# Tuning an antibody against a Solirubrobacterales response regulator

Our target was a response regulator transcription factor from a Solirubrobacterales bacterium: MPCEAAHARLDLARVLRSLAQDKAARREERQAAHTLQRLGAARTVLARATGQSGELSARELEVLSLVAKGLSDREIAQRLALSPHTVHRHVSNILVRLGESSRTAAVAHATHQGLL

Our starting binder was an antibody Fv: VH: QVQLKESGPGLVAPSQSLSITCTVSGFSRTNNSDHWVRQPPGKGLEWLGVIKPLANTYYNSALMSRVSISKDNSKSQVFLKMKSLQTDDTAMYYCARVYLRGGRDPRQSMYWGQGTSVTVSS VL: QAVVTQESALTTSPGETVTLTCRSSTGADPYGPYVNWVQEKPDHLFTGLIGGTSNRNPGVPARFSGSLIGDKAALTITGAQTEDEAIYFCALWDRHPWVFGGGTKLTVL

This is the structural model for those sequences.
């Protein structure tokens, strides 16, 4: 029941984010994380529950590598000949696919997983 | 079905160089890292290095002055080069591909080649 | 540099459940180590079993499972079979260096 309740909170958080209710989503995510940590569950279970399945595209991996080097979205756009809007969308998609909430966390995740 | 096959020289004289080619078939994804690993006779596994999806390379620090890894994605090949071989470099040499799903942690699959024997002898 | 420790040998019988463990000298990672399990059979045949701590490779029998138990990674074989007699390596996939354990020889009698 507590593990199932934590997964339900993560599902709710995804819906809340789709409704642009980011504060409420973060609250649900924090509660789920606290429950999973109390049960001894690894970060791996939480990451599985909050991200989308699917492989990063070759372009997304290139964008993430430039984020890791400290480039801004505008600098990345210039380097890759993309619009800043397209880079912003790539960064947002990367965060969702990796189940991370920040660029720094996404870089750390990808580095630890061996993508970078 | 994914297959990796190493092709190397078999016998190498001391002080000479080694080149091994790993050919990968049955795999069409780009988010993979390719590792080289060896096993000396009667011993455990020793990691030699990796080439990451964007071609950055990382090597075992004890060997990094002698090891070079490269790849040709158009031919689905990964290359190991080692220089200045000595008899204690005698081992089975393996390539291994880790498919990095790029989504959730632990979604990794590791595929191993059958290995190629390299003997360093006069 | 991390040292990865495994049991040197274990013996089990067909039908029994056996658990192999793998521990890093640097202790538990708060984010969990990315642990891979690899089986070596005669003639130097290596097969990847488990990637990313608990993800079973395609085609690997369901009797193999991976998990974390305390500060150790574990490979559990539920209902061991005689064909499972092999050497089992764990690998700690970290940024660098990547480190293999010494291997566990599993005998099934």
């Amino acid at each position: 029941m507590p593990c199932e309740a934590a997964h339900a909170r993560l599902d709710l958080a995804r819906v809340l984010r789709s409704l642009a209710q980011d504060k409420a989503a973060r609250r649900e995510e924090r509660q789920a994380a606290h429950t999973l940590q109390r049960l001894g569950a690894a970060r791996t279970v939480l990451a599985r529950a909050t991200g989308q399945s699917g492989e990063l595209s070759a372009r997304e991996l290139e964008v993430l590598s430039l984020v890791a080097k400290g480039l801004s979205d505008r600098e990345i756009a210039q380097r890759l000949a993309l619009s800043p809007h397209t880079v912003h969308r790539h960064v947002s998609n990367i965060l969702v696919r990796l189940g991370e909430s920040s660029r720094t966390a996404a870089v750390a995740h990808a580095t630890h997983q061996g993508l970078l | 079905q994914v297959q990796l096959k190493e092709s190397g020289p078999g016998l190498v004289a001391p002080s000479q160089s080694l080149s091994i080619t790993c050919t990968v078939s049955g795999f069409s994804r780009t988010n993979n890292s390719d590792h080289w690993v060896r096993q000396p006779p009667g011993k455990g596994l020793e990691w030699l290095g990796v080439i990451k999806p964007l071609a950055n390379t990382y090597y075992n620090s004890a060997l990094m002055s002698r090891v070079s890894i490269s790849k040709d994605n158009s031919k689905s090949q990964v290359f190991l080069k080692m220089k200045s071989l000595q008899t204690d470099d005698t081992a089975m040499y393996y390539c291994a591909r880790v498919y990095l799903r790029g989504g959730r942690d632990p979604r990794q699959s590791m595929y191993w080649g059958q290995g190629t024997s390299v003997t360093v002898s006069s | 540099q991390a040292v990865v420790t495994q049991e040197s040998a274990l013996t089990t019988s067909p039908g029994e459940t056996v658990t192999l463990t793998c521990r890093s000298s640097t202790g538990a990672d708060p984010y969990g180590p990315y642990v891979n399990w690899v089986q070596e059979k005669p003639d130097h045949l290596f097969t990847g079993l488990i990637g990313g701590t608990s993800n079973r490779n395609p085609g690997v029998p369901a009797r193999f499972s991976g998990s974390l138990i305390g500060d150790k990674a574990a490979l559990t074989i539920t209902g061991a079979q005689t064909e499972d007699e092999a050497i089992y390596f764990c690998a700690l996939w970290d940024r660098h260096p990547w480190v293999f354990g010494g291997g566990t020889k599993l005998t099934v009698l």

I'll mark binder residues HC or LC, for heavy or light chain, numbered sequentially along each. Residues without a prefix belong to the target. The structures and binding outcomes were all estimated by computation, and none was measured.

The site brought together two stretches of the target. One held the loop residues E55 and L56 and the helical residues L61 and E62. The other ran from T111, H112 and Q113 in a helix into the tail, G114 to L116.

At the start, CDR-H1 addressed E55 and L56, while CDR-H2 lay against L61, E62 and the tail. CDR-H3 reached both E55 and the tail, and the light chain covered T111 to Q113.

## Round 1: HC N31D/P106E

HC N31D/P106E was evaluated for its effect on binding, and the prediction was strongly unfavorable. HC N31 had rested against E55 and L115 and hydrogen-bonded to the L56 backbone, whereas HC P106 had no lasting contact. The variant could not be placed reliably on the target.

An aspartate beside E55 plausibly brought repulsion while removing a hydrogen-bond donor, though the two mutations were not separated. The starting design remained the running best.

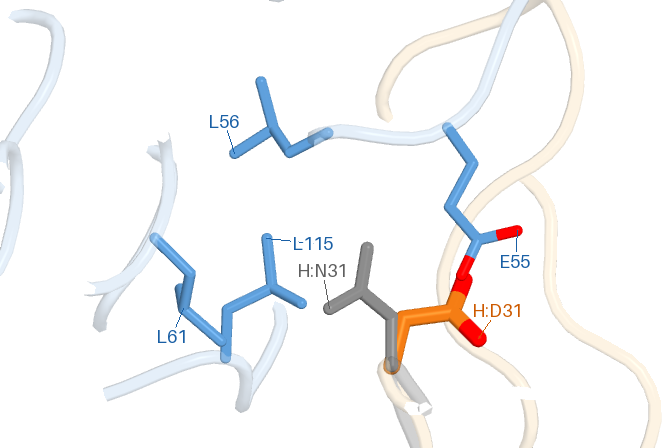
HC N31D is laid onto the earlier pose near E55, L56, L61 and L115, with the old side chain gray, the new one orange and target residues blue. Dashes in these pictures mark polar contacts in a single prediction; the text follows the consensus of the predictions, so the two can differ.

## Round 2: LC Y34L

Basically, LC Y34L pushed predicted binding upward, and it was carried forward. This CDR-L1 tyrosine had leaned on H112 and Q113, and leucine did the same. The pose moved, however: HC R101 met G54, HC G102 formed a backbone hydrogen bond with it, and HC P53 left L115.

Perhaps the more compact side chain let the antibody settle differently while still covering the helix.

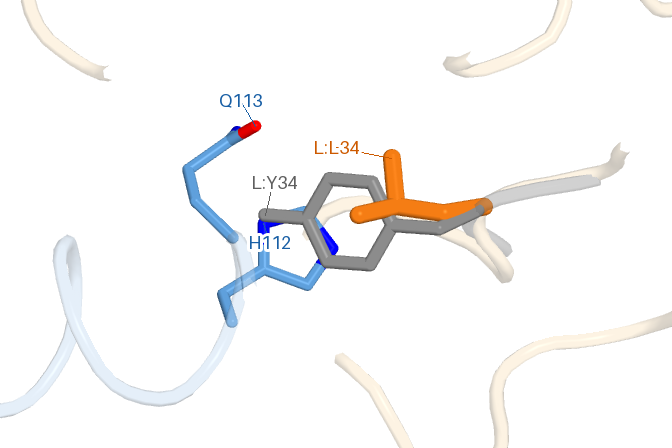
LC Y34L is shown in the new pose beside H112 and Q113.

## Round 3: HC K52R

A change was made in CDR-H2, HC K52R, and the computed outcome was a decline. Arginine kept lysine's hydrogen bond to the L116 backbone and also lay against G114 and L116. But the binder shifted, losing the recent G54 contacts and a bond from HC Q108 to the Q113 backbone.

The bulkier cation may have fitted locally at the expense of CDR-H3. Lysine stayed.

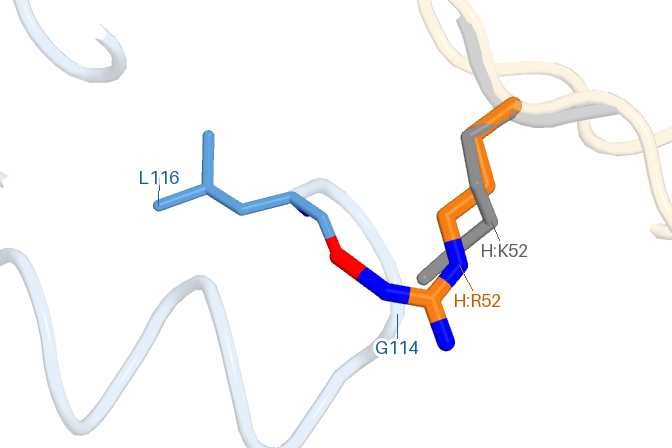
HC K52R appears next to G114 and L116.

## Round 4: HC R29L/L100G

With HC R29L/L100G included, the binder was expected to fall far short of the running best. HC R29 had formed a salt bridge with E55, and HC L100 had covered G114 and L115. Afterward, no dependable pose emerged.

Leucine cannot pair with a charge, and glycine has no side chain to bury, so either loss could have mattered. Neither mutation was kept.

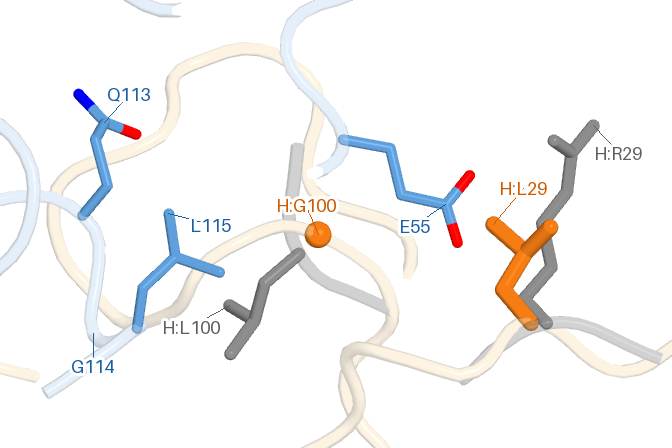
HC R29L/L100G is laid onto the earlier pose with E55, Q113, G114 and L115.

## Round 5: HC N32R

When HC N32R was assessed, the computed verdict was favorable, and it joined the running best. Neither residue at this CDR-H1 position held a steady contact with the target. Elsewhere, HC T30 reached A58 and HC R101 met E55, while HC Y99 lost its hydrogen bond to E55.

The effect may have come through loop shape, since no direct contact explained it.

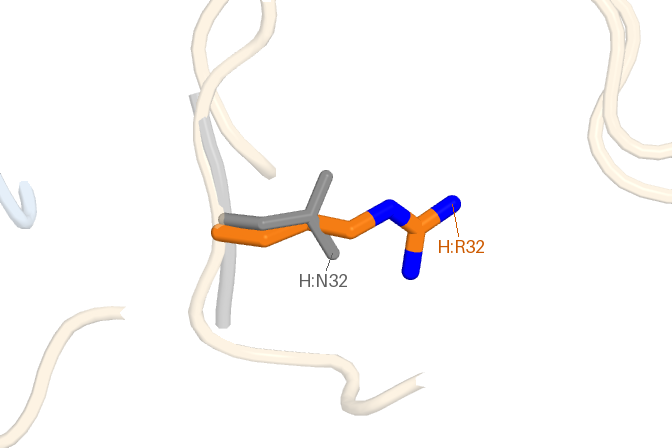
HC N32R is shown with no target residue near enough to draw.

## Round 6: LC D29Q

LC D29Q moved predicted binding essentially nowhere. This CDR-L1 position lacked a stable target contact with or without its charge. The pose shifted, bringing HC D105 against R43 and letting HC D105 and HC R107 hydrogen-bond to T44. Those additions brought no clear advantage, and aspartate was retained.

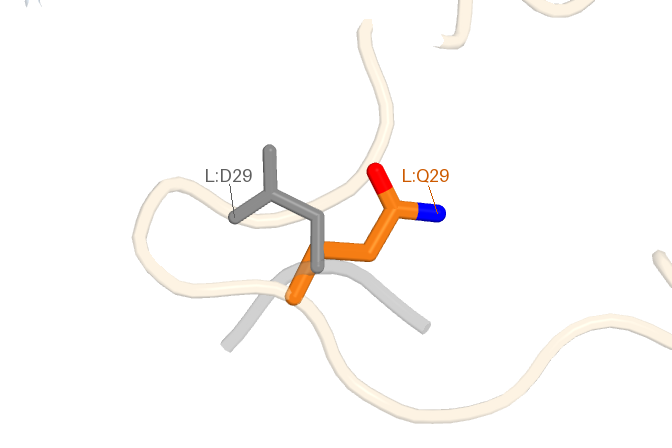
LC D29Q appears without any target residue in drawing range.

## Round 7: LC L34A

The next change was LC L34A, and the modelled result was weaker binding. Leucine had covered H112 and Q113, but alanine held neither. As the pose moved, HC R101 left E55 and HC Q108 lost its bond to the Q113 backbone.

Leucine had now outperformed both tyrosine and alanine, suggesting that an intermediate size suited this spot. It stayed.

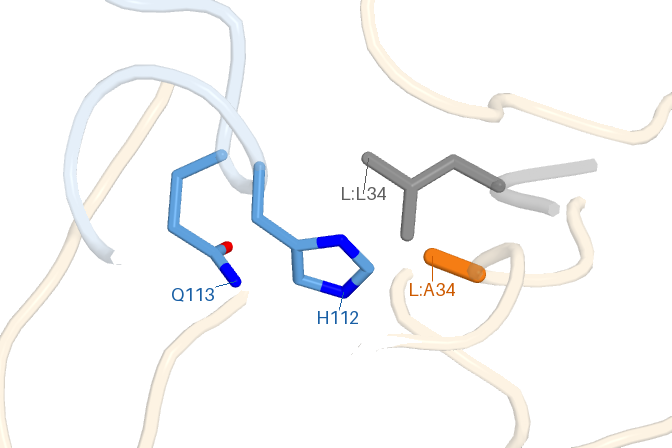
LC L34A is shown with H112 and Q113.

## Round 8: HC L100V/G102L

Carrying HC L100V/G102L, the binder was predicted to outbind the running best, and both mutations were adopted. HC V100 kept L115 and traded G114 for Q113. HC L102 preserved glycine's backbone bond to G54 and added packing against G54, L56, L98, H109, Q113 and L115. Elsewhere, CDR-H2 gained contact with G114 and L61, and HC Q108 bonded to Q113, though HC R101 left E55.

The new leucine seemed to fill a largely hydrophobic pocket between the two stretches of the site. That is an attractive explanation, but the valine may have contributed too.

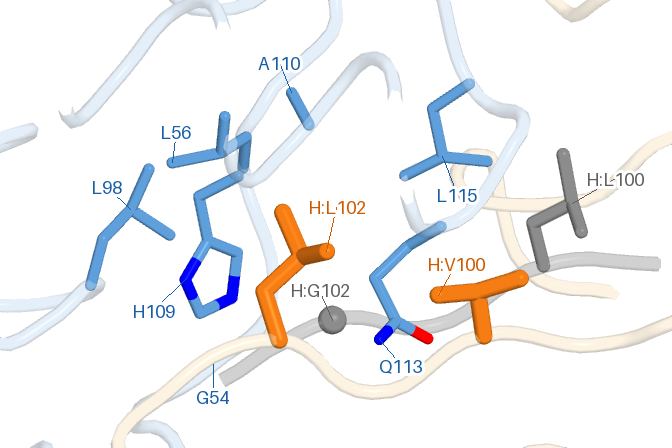
HC L100V/G102L is drawn among G54, L56, L98, H109, Q113 and L115.

## Round 9: HC G103T/R104V

HC G103T/R104V was evaluated next, and the prediction was unfavorable. Threonine kept glycine's backbone bond to H109 and added contact with G54 and E55. Valine settled against L98 and G99, which arginine had only grazed, and made a backbone bond with R97.

Meanwhile, the pose shifted. Despite some other gains, HC N31 lost its packing on L56, HC R101 left G54, and HC L102 lost its G54 bond. Those losses may have outweighed the new contacts, and the pair was dropped.

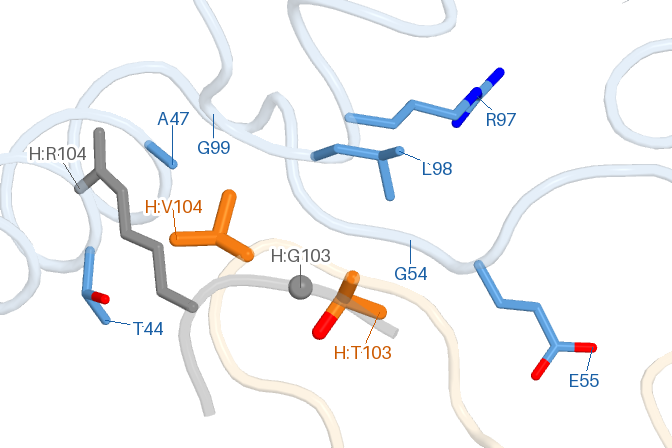
HC G103T/R104V is shown near G54, E55, R97, L98 and G99.

## Round 10: HC L102Y

Put simply, HC L102Y drove computed binding sharply downward. Tyrosine kept the G54 backbone bond, reached R97 and hydrogen-bonded to H109, but gave up leucine's packing against G54, L56 and Q113. In the shifted pose, HC G103 lost its bond to H109, HC P106 left Q113, and HC Q108 lost its bond to the Q113 backbone.

The ring was probably too large for the pocket, displacing the surrounding loop. Leucine remained.

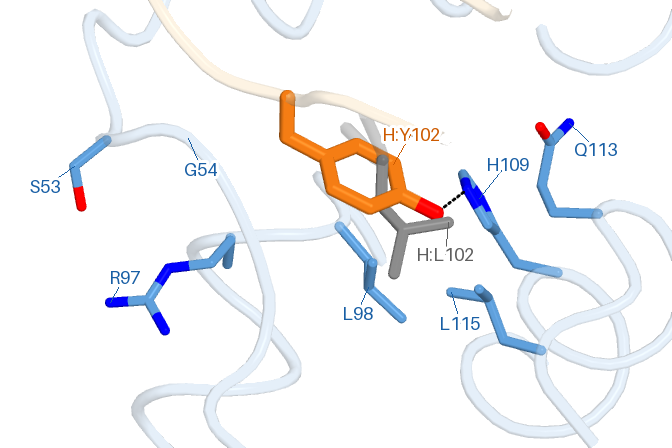
HC L102Y appears with G54, R97, L98, H109, Q113 and L115.

## Round 11: HC L54V/R101D

Two changes were made, HC L54V/R101D, and predicted binding declined. In CDR-H2, valine retained leucine's contacts with L61 and E62 and added S65. In CDR-H3, aspartate replaced arginine's packing against G54 with a hydrogen bond to its backbone, and the pose moved.

The contacts did not readily explain the decline, although a negative charge near E55 might have been costly. Both mutations were set aside.

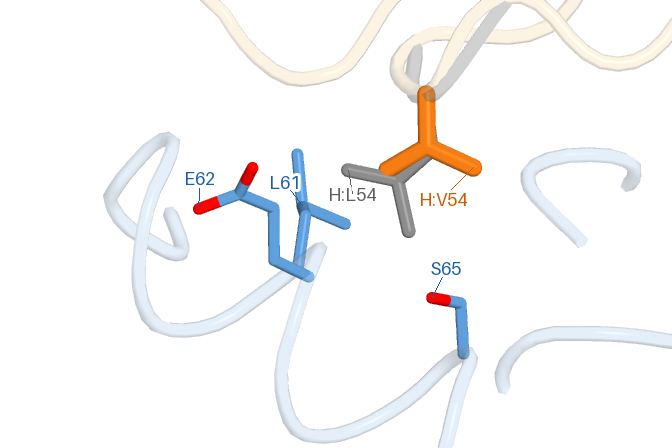
HC L54V is shown beside L61, E62 and S65.

## Round 12: HC R101H

With HC R101H in place, the binder was expected to track the running best closely. Histidine lay against G54 just as arginine had, suggesting that this contact did not require arginine's length or full charge. Arginine was kept.

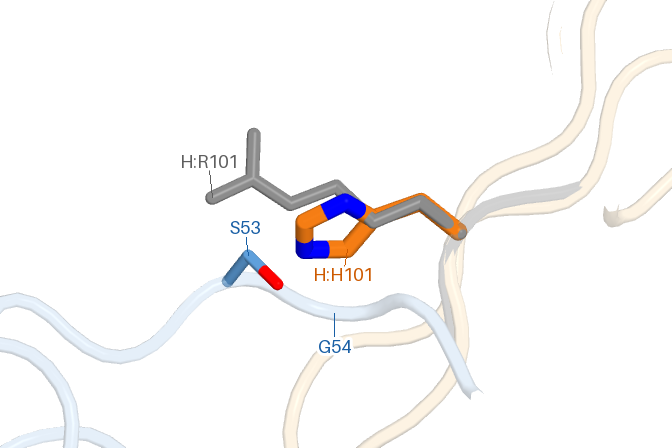
HC R101H is drawn next to S53 and G54.

## Round 13: HC S33T/LC P97T

HC S33T/LC P97T was assessed, and the computed call was favorable, so both went forward. HC S33 had brushed G114, and threonine brushed L115 as well. LC position 97, in CDR-L3, had no persistent target contact either way. HC K52 gained a hydrogen bond to the G114 backbone.

Subtle loop adjustments may have helped, but neither mutation could be credited alone.

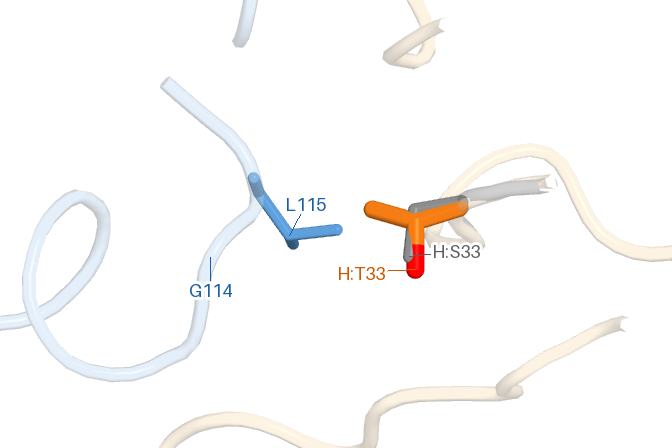
HC S33T appears near G114 and L115.

## Round 14: HC R101F/LC R95P

Basically, HC R101F/LC R95P left modelled binding where it was. HC R101 had rested on S53 and G54, which phenylalanine only skimmed. LC position 95 grazed T111 and G114 before and after, and HC R29 gained a bond to the G54 backbone.

Neither replaced arginine appeared essential, but the running best was unchanged.

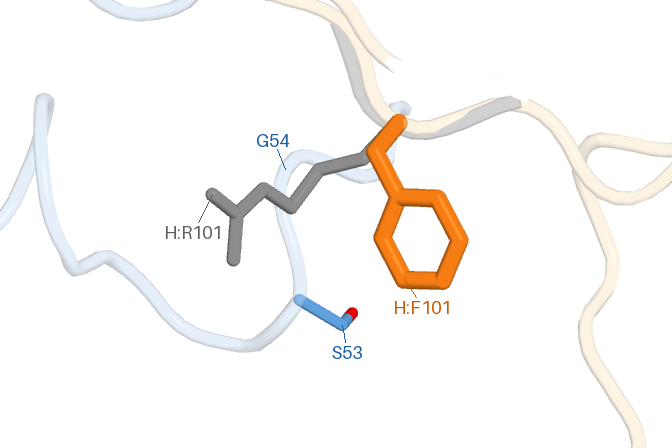
HC R101F is shown with S53 and G54.

## Round 15: HC R29G/L54F

The binder received HC R29G/L54F, and the predicted outcome was a decline. Glycine gave up the salt bridge and scarcely reached E55. Phenylalanine kept L61 and E62 and added S65. CDR-H3 gained packing on H109 and A110, but HC T30 lost its backbone bond to E55, HC K52 its packing on G114, and HC R104 its contact with L10.

The missing salt bridge was a plausible cause, though the larger ring could also have hurt. Neither mutation was retained.

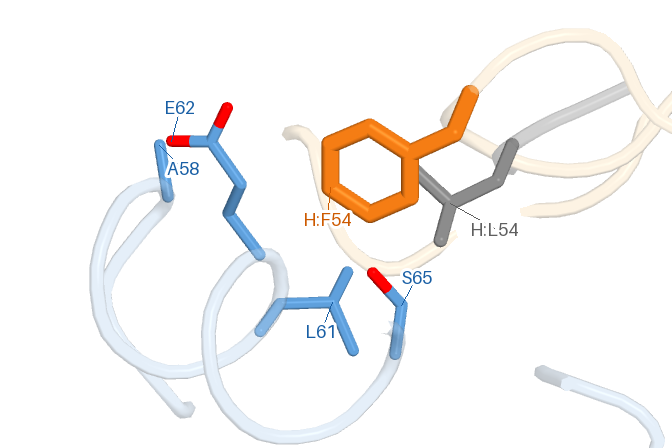
HC L54F is drawn beside A58, L61, E62 and S65.

## Round 16: HC N31V/L102S

As long as HC N31V/L102S was included, the binder was predicted to trail the running best by a wide margin. Valine preserved asparagine's packing on E55, L56 and L115 but lost the bond to the L56 backbone. Serine bonded to the G54 backbone but offered none of leucine's pocket contacts. The pose shifted, and HC R101 left G54.

An emptied pocket and a missing hydrogen bond could both have contributed. The pair was discarded.

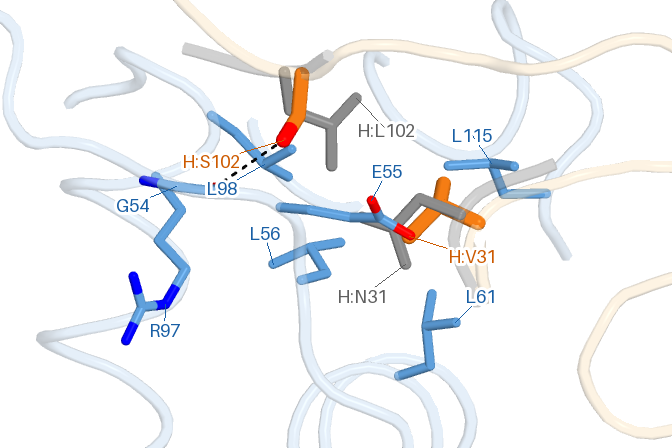
HC N31V/L102S appears among G54, E55, L56, L98 and L115.

## The final design

The overall best came from round 13. It carried HC N32R/S33T/L100V/G102L and LC Y34L/P97T, and was predicted to bind far better than the start, with a confidently modelled interface.

Its sequence was: VH: QVQLKESGPGLVAPSQSLSITCTVSGFSRTNRTDHWVRQPPGKGLEWLGVIKPLANTYYNSALMSRVSISKDNSKSQVFLKMKSLQTDDTAMYYCARVYVRLGRDPRQSMYWGQGTSVTVSS VL: QAVVTQESALTTSPGETVTLTCRSSTGADPYGPLVNWVQEKPDHLFTGLIGGTSNRNPGVPARFSGSLIGDKAALTITGAQTEDEAIYFCALWDRHTWVFGGGTKLTVL

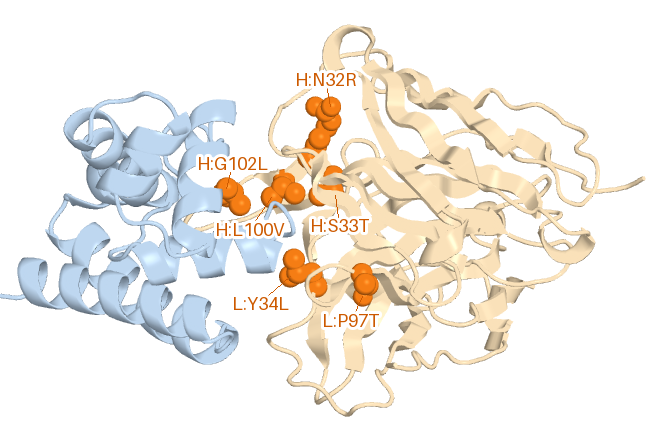
The whole final complex is shown with the target pale blue, the binder pale orange and side chains that differ from the start as orange spheres.

## What this target wants from a binder

The predictions favored a medium-sized hydrophobic side chain in two places. One was leucine at HC 102, among L56, L98, H109, Q113 and L115, where tyrosine fared far worse. The other was leucine at LC 34, against H112 and Q113, where it beat both tyrosine and alanine.

Around these, the favored designs kept a positive HC R29 paired with E55, a hydrogen-bonding HC N31 at the L56 backbone, aliphatic residues at HC 54 and HC 100, and glycine at HC 103. That evidence came from paired mutations, so each individual preference was less certain. At the target's tail, HC 52 did better as lysine than as arginine. HC 101 was more tolerant, and HC N32R showed that positions without direct contact could still help.

The predictions argued against acidic residues near E55, against overfilling or emptying the pocket, and against pulling the CDR-H3 backbone away from G54. Extra contacts at one position were often no gain when the rest of the interface had to move to accommodate them.